# Substitutions in a minibinder against YqeC

The site addressed on YqeC, a putative selenium-dependent hydroxylase accessory protein from Oscillospiraceae, is chemically mixed. Exposed aromatic and proline side chains lie among charged groups and loops whose backbone offers hydrogen bonds. A binder has to cover the nonpolar patches without stranding the polar groups beside them.

Target sequence: MVCFCRALSIQPGITTVIGSGGKSSLLFRLGRELPGMVILCTTTKIFPIGRTLCNPEEEEVRQALKRWGTVCIGTDSPNGKLGPPRQPISLLKELADYVIVEGDGAAGLPLKAHAPHEPVIPSECGQVIQVVGFSGIGQTVRDAAHRPERYAQLAGANLEDAVTPQMAAAVISREGLCGQVLINQVDEPSQQAEELASLLKVPAVMGSLKKGWTSCLF

Starting 65-residue binder: FKWYKDVEDPMLKKSVKVIEKAVIESTKAGEFDEVLDFLKFQEEQLPEYKHMPELIEYVEKLKAQ

Nothing here is measured in the laboratory: the structures and the effect of each mutant are computed predictions.

In the starting complex, binder helix 1 runs from target R67 and W68, past the strand containing T52, to the loop at N79 and G80. Binder helix 2 covers target F47, P48 and F28. Substitutions are always in the binder, and each mutant is built on and compared with the working design, the best one so far.

## D6E+Q42I

D6E+Q42I is predicted to bind more tightly and becomes the working design. In helix 2, Q42 hydrogen bonds to the backbone of target P48 and G50, whereas I42 rests against G50. Nonpolar cover may suit this loop better than an amide. Loop position 6 has no stable target contact before or after, so Q42I is the likelier contributor, though it is not isolated.

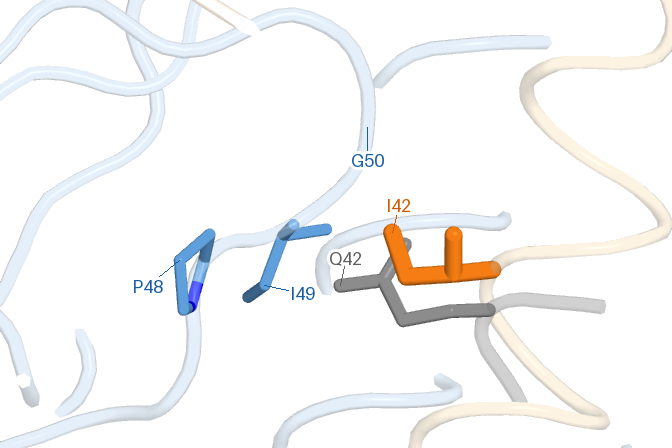
Q42I beside target P48, I49 and G50, with the old side chain in gray, the new one in orange and target residues in blue. Each close-up shows one of several predicted models, with close polar atoms joined by dashes; the text follows the consensus of the predictions, so the two can differ.

## E25K+I42L

E25K+I42L is predicted to bind more weakly and is set aside. In helix 1, K25 still lies against target N79 and G80, but its hydrogen bond moves from the backbone of G80 to that of P78. L42 keeps the G50 contact and reaches target F28. Binder S26 and E31 each lose a hydrogen bond to N79. Either substitution could be responsible.

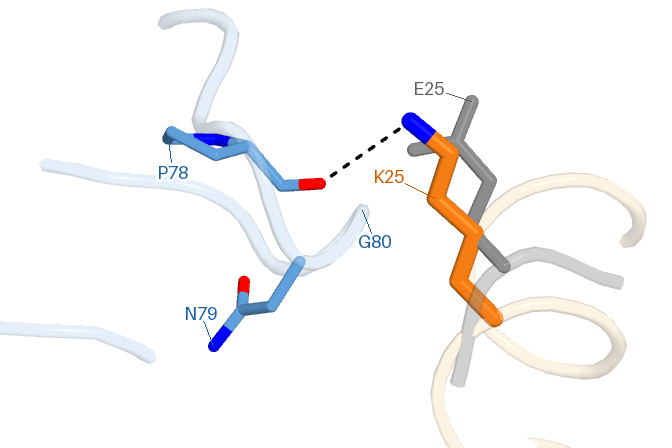
E25K with target P78, N79 and G80.

## S15L+I19P

Predicted binding is far weaker for S15L+I19P, which is discarded. Binder S15 lies against target R51 and T52 and hydrogen bonds to the T52 backbone, while I19 touches target P48. Neither replacement holds a stable contact, and the binder shifts position. Leucine lacks the hydroxyl and proline interrupts helical hydrogen bonding, so both may dislodge helix 1.

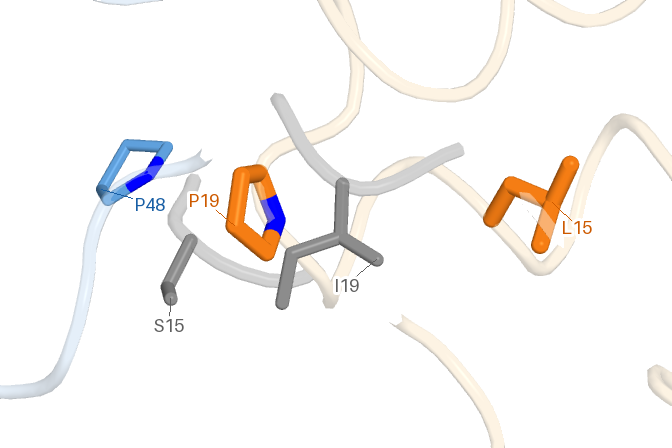
S15L+I19P near target P48, with the old binder superposed on the new pose.

## K13R+S26G

K13R+S26G leaves predicted binding about the same, and the working design stands. Position 13 in helix 1 has no lasting target contact with either side chain. Binder S26 touches target F47 and hydrogen bonds to N79, whereas G26 only grazes N79 and G80. These serine contacts therefore appear dispensable.

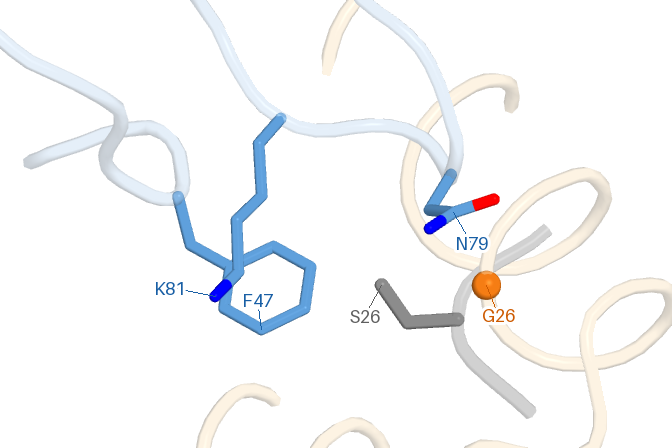
S26G with target F47, N79 and K81.

## M11E+S15T

M11E+S15T is predicted to bind more weakly and is not kept. In helix 1, M11 nestles against target A64, R67 and W68. E11 gains a salt bridge to R67 but loses A64. T15 retains the hydrogen bond to the target T52 backbone without serine's close fit against R51 and T52. The new charge pair may not repay the lost packing at these positions.

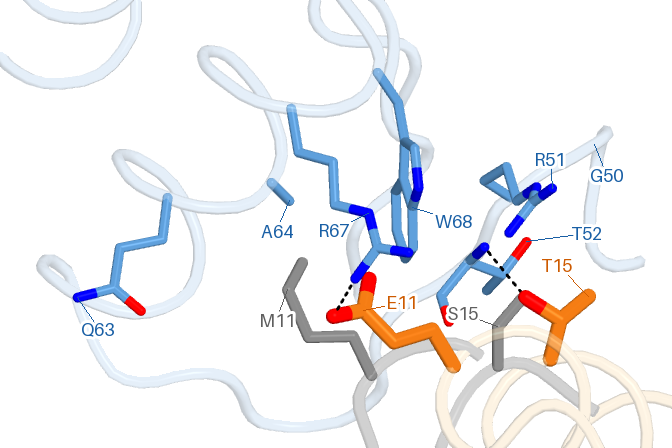
M11E+S15T with target R51, T52, A64, R67 and W68.

## F38W+M52F

F38W+M52F is predicted to bind more tightly, and both substitutions enter the working design. In helix 2, W38 covers target F47 and P48 as phenylalanine does, and adds a hydrogen bond to the P48 backbone. Binder position 52, in helix 3, has no persistent target contact with either residue. The gain could come from the indole or, indirectly, from F52 altering the binder's fold.

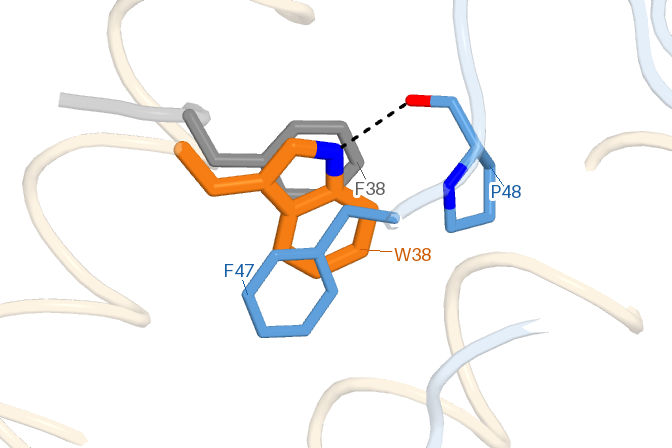
F38W against target F47 and P48.

## D9A+E48Y

Weaker binding is predicted for D9A+E48Y, so it is dropped. Binder loop residues D9 and E48 form salt bridges with target R67 and R51, respectively. A9 has no stable contact and Y48 only brushes R51. Removing both acidic partners plausibly explains the decline, although their shares are not separated.

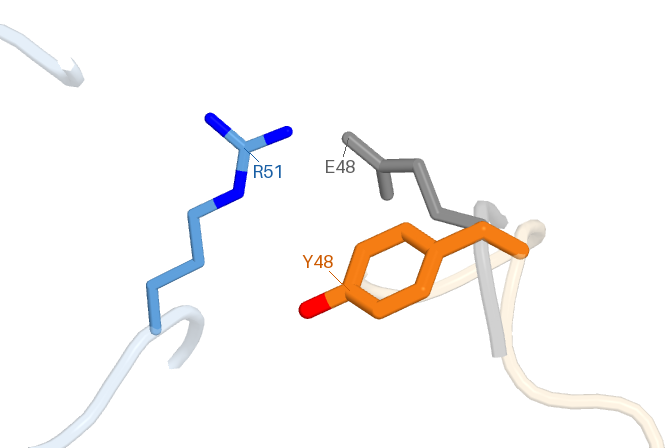
E48Y beside target R51.

## K14L+I42L

K14L+I42L is predicted to bind more weakly and is not carried forward. L14 in helix 1 gives up lysine's salt bridge to target E60 and finds no new partner. Binder L42 touches target G50, whereas I42 in the working design now lies on P48. A second decline involving I42L suggests that isoleucine's shape fits this loop better.

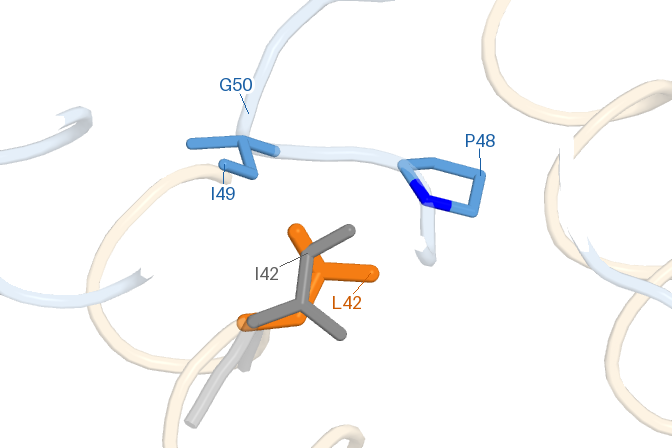
I42L with target P48, I49 and G50.

## S26D+A29K

The S26D+A29K mutant is predicted to bind more weakly and is set aside. Both helix 1 positions keep their partners, D26 on target F47 and K29 on target N79, while binder E25 loses contact with N79. The contacts explain little, though placing a carboxylate against an aromatic face may carry a desolvation cost.

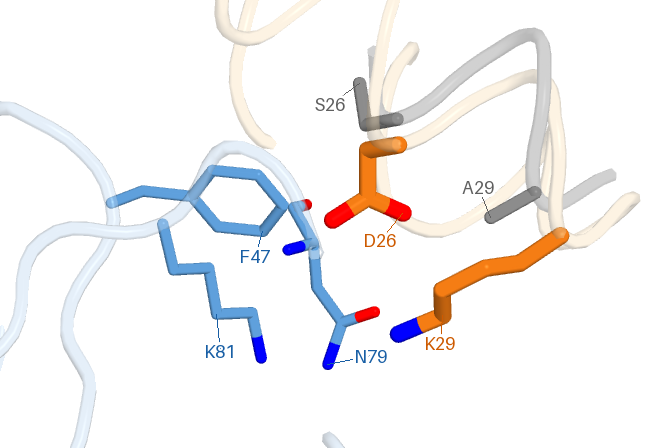
S26D+A29K with target F47, N79 and K81.

## S15L+I42Y

S15L+I42Y is predicted to bind far more weakly and is discarded. Binder L15 touches target R51 and T52 but cannot make serine's hydrogen bond. Y42 spreads over target P48, I49 and G50 and hydrogen bonds to the G50 backbone. Meanwhile, binder M11 leaves target Q63 and A64, and the bridge from binder K14 to target E60 breaks. Bulk at position 15 may pry helix 1 away, though Y42 could also contribute.

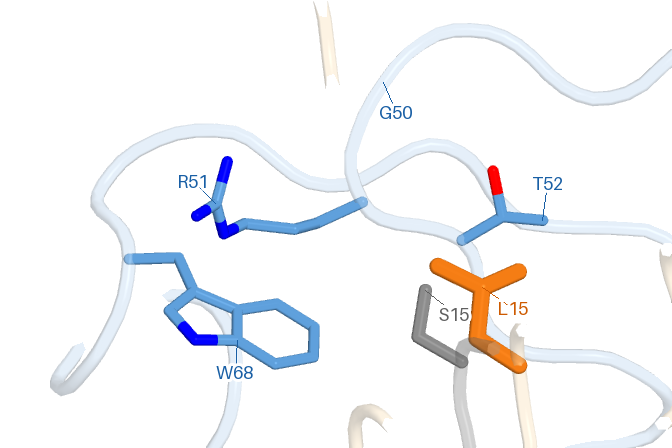
S15L with target G50, R51, T52 and W68.

## E25K+W38F

Predicted binding is essentially unchanged by E25K+W38F, and neither substitution is kept. Binder K25 retains contact with target N79 and adds G80. F38 still covers target F47 and P48 without the indole hydrogen bond. Unless the effects cancel, that bond matters little, and I42L is the likelier cause of the decline in E25K+I42L.

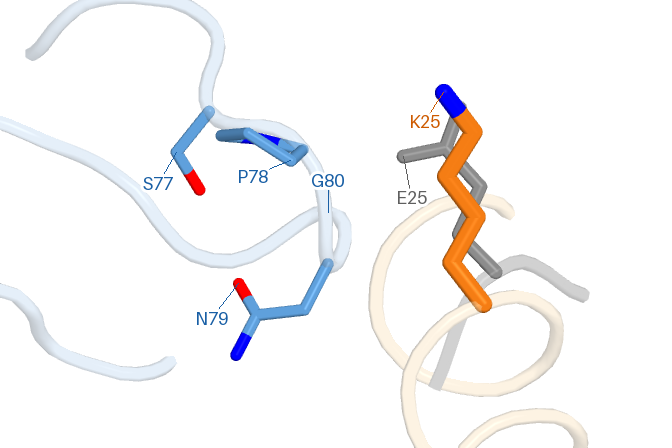
E25K with target S77, P78, N79 and G80.

## K21L+A29I

K21L+A29I is predicted to bind about as tightly as the working design, which remains in place. In helix 1, L21 loses lysine's salt bridge to target D76, and I29 touches target N79 just as alanine does. The bridge seems to add little, perhaps because water competes for both charges.

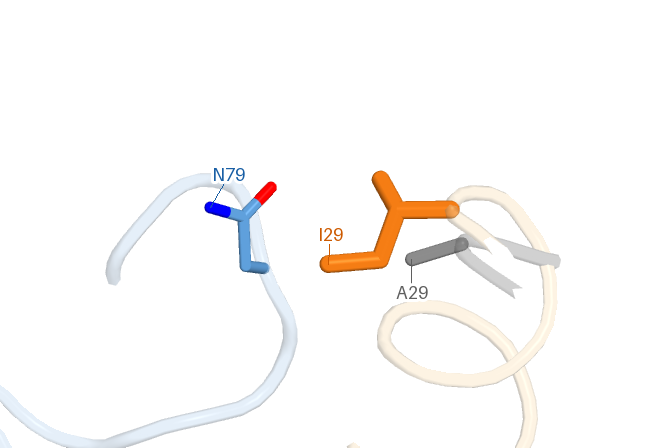
A29I beside target N79.

## E25D+E48S

E25D+E48S makes no appreciable difference to predicted binding and is not adopted. The shorter binder D25 leaves target N79 and sits near the like charge of target D76. S48 loses the salt bridge to target R51. Tolerance of this loss suggests that the D9A+E48Y decline arises from removing D9 or introducing tyrosine.

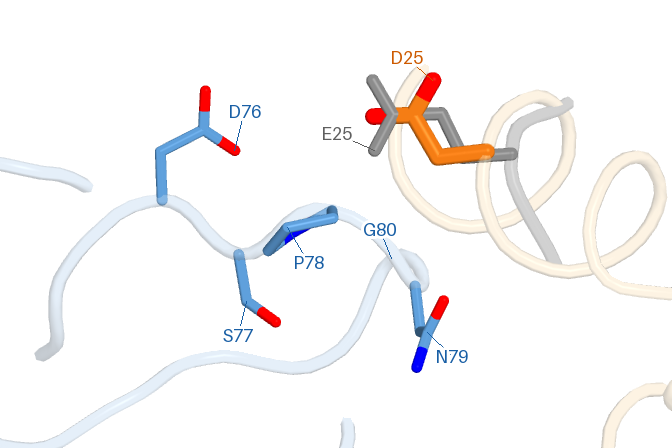
E25D with target D76, N79 and G80.

## K14I+A22T

With K14I+A22T, predicted binding stays level and the working design is retained. Binder I14 loses the bridge to target E60 and only skims L53. In helix 1, T22 keeps alanine's contacts with target P48 and G80, reaches F47, and hydrogen bonds to the G80 backbone. Either the bridge is minor or the threonine compensates for it.

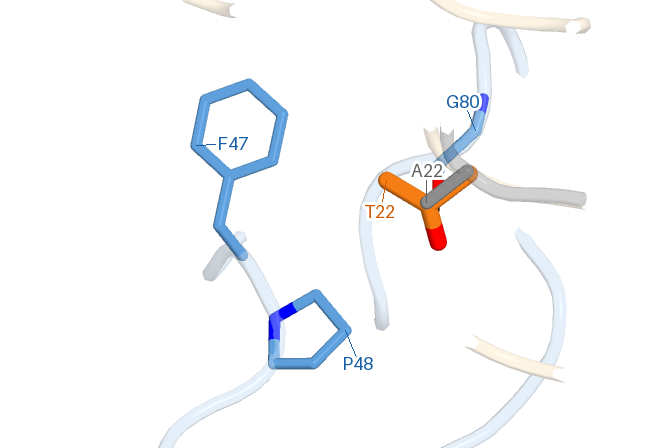
A22T with target F47, P48 and G80.

## V35K+F41W

V35K+F41W is predicted to bind far more weakly and is dropped. In helix 2, K35 lies on target F47, which valine only grazes, while binder S26 and E34 lose contact with that ring. W41 keeps phenylalanine's contacts with target S25 and F28 but loses S24. Lysine may disrupt the cover over F47, or the indole may be too large for its site.

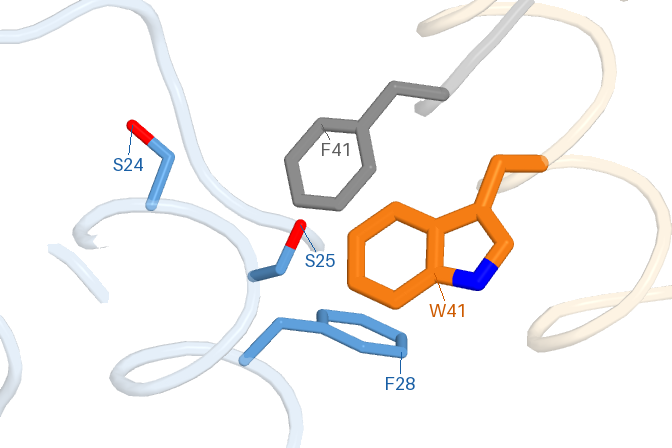
F41W with target S24, S25 and F28.

## L12Y+L46D

L12Y+L46D is predicted to bind more weakly and is not kept. In helix 1, Y12 lies against target R51, whereas leucine only brushes W68. Binder loop residue L46 packs against R51, but D46 forms no salt bridge there and makes only marginal contact with target F28. Losing nonpolar cover of the arginine is a plausible cause, though Y12 may share in it.

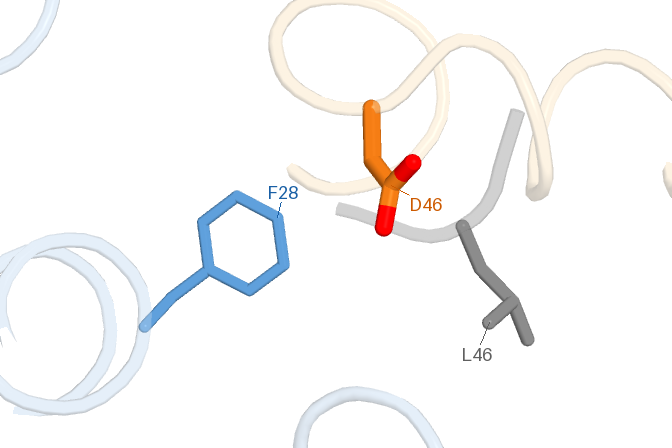
L46D near target F28, with the old binder superposed on the new pose.

## A29V+Q45G

A29V+Q45G has little effect on predicted binding and is not carried forward. Binder V29 keeps the contact with target N79. In helix 2, Q45 touches target F28 and G50 and hydrogen bonds to the G50 backbone; G45 instead makes a backbone hydrogen bond to target R51. This and a new salt bridge from binder E44 to target R32 may offset the lost side chain.

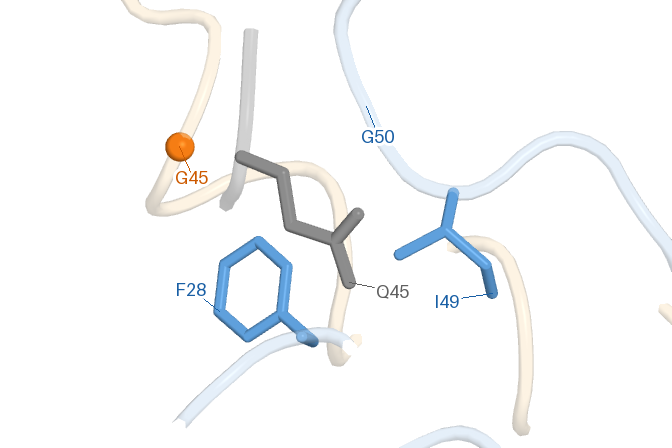
Q45G with target F28, I49 and G50.

## W38F+F41E

W38F+F41E is predicted to bind more tightly and becomes the working design. Binder F38 keeps target F47 and P48 covered. E41 replaces phenylalanine's packing against target S24, S25 and F28 with a hydrogen bond to S25, and binder S26 and E31 regain hydrogen bonds to target N79. Because W38F is neutral alongside E25K, F41E is the likelier source of the gain, with a carboxylate perhaps suiting the serine hydroxyl better than a ring.

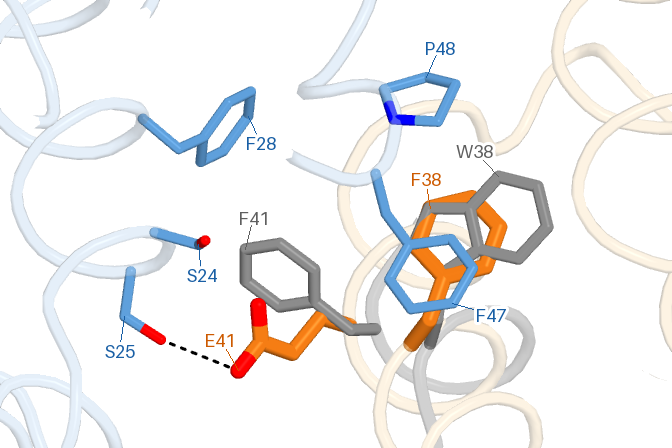
W38F+F41E with target S24, S25, F28, F47 and P48.

## The final design

The best design overall carries D6E+F41E+Q42I+M52F, with position 38 back at phenylalanine. It is predicted to bind far more tightly than the starting binder, and its interface is modelled with confidence.

Final sequence: FKWYKEVEDPMLKKSVKVIEKAVIESTKAGEFDEVLDFLKEIEEQLPEYKHFPELIEYVEKLKAQ

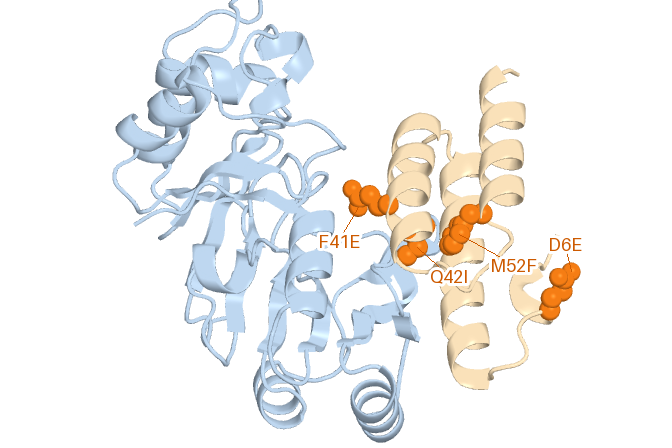
The final complex, with the target in pale blue, the binder in pale orange and the side chains that differ from the start as orange spheres.

## What the target wants from a binder

Because substitutions come in pairs, preferences at single positions are inferences. The predictions favor nonpolar cover of the target loop from F47 to G50, with phenylalanine or tryptophan at binder position 38, valine at 35, and isoleucine at 42 over leucine or tyrosine. At binder position 41, they favor glutamate facing target S25 over an aromatic ring.

Along helix 1, they favor a small hydroxyl side chain, serine, at position 15 against the target T52 backbone, and methionine at 11 against target A64, R67 and W68. Binder D9, paired with target R67, and L46, lying on target R51, also appear worth keeping. The salt bridges from binder K14, K21 and E48 can each be lost in at least one mutant without a predicted penalty, and positions 25 and 29 accept several side chains.

The predictions argue against bulk at binder position 15, proline within helix 1, new charges against target F47, a larger ring at binder position 41, and replacing the nonpolar side chains at binder positions 11 and 46 with acids.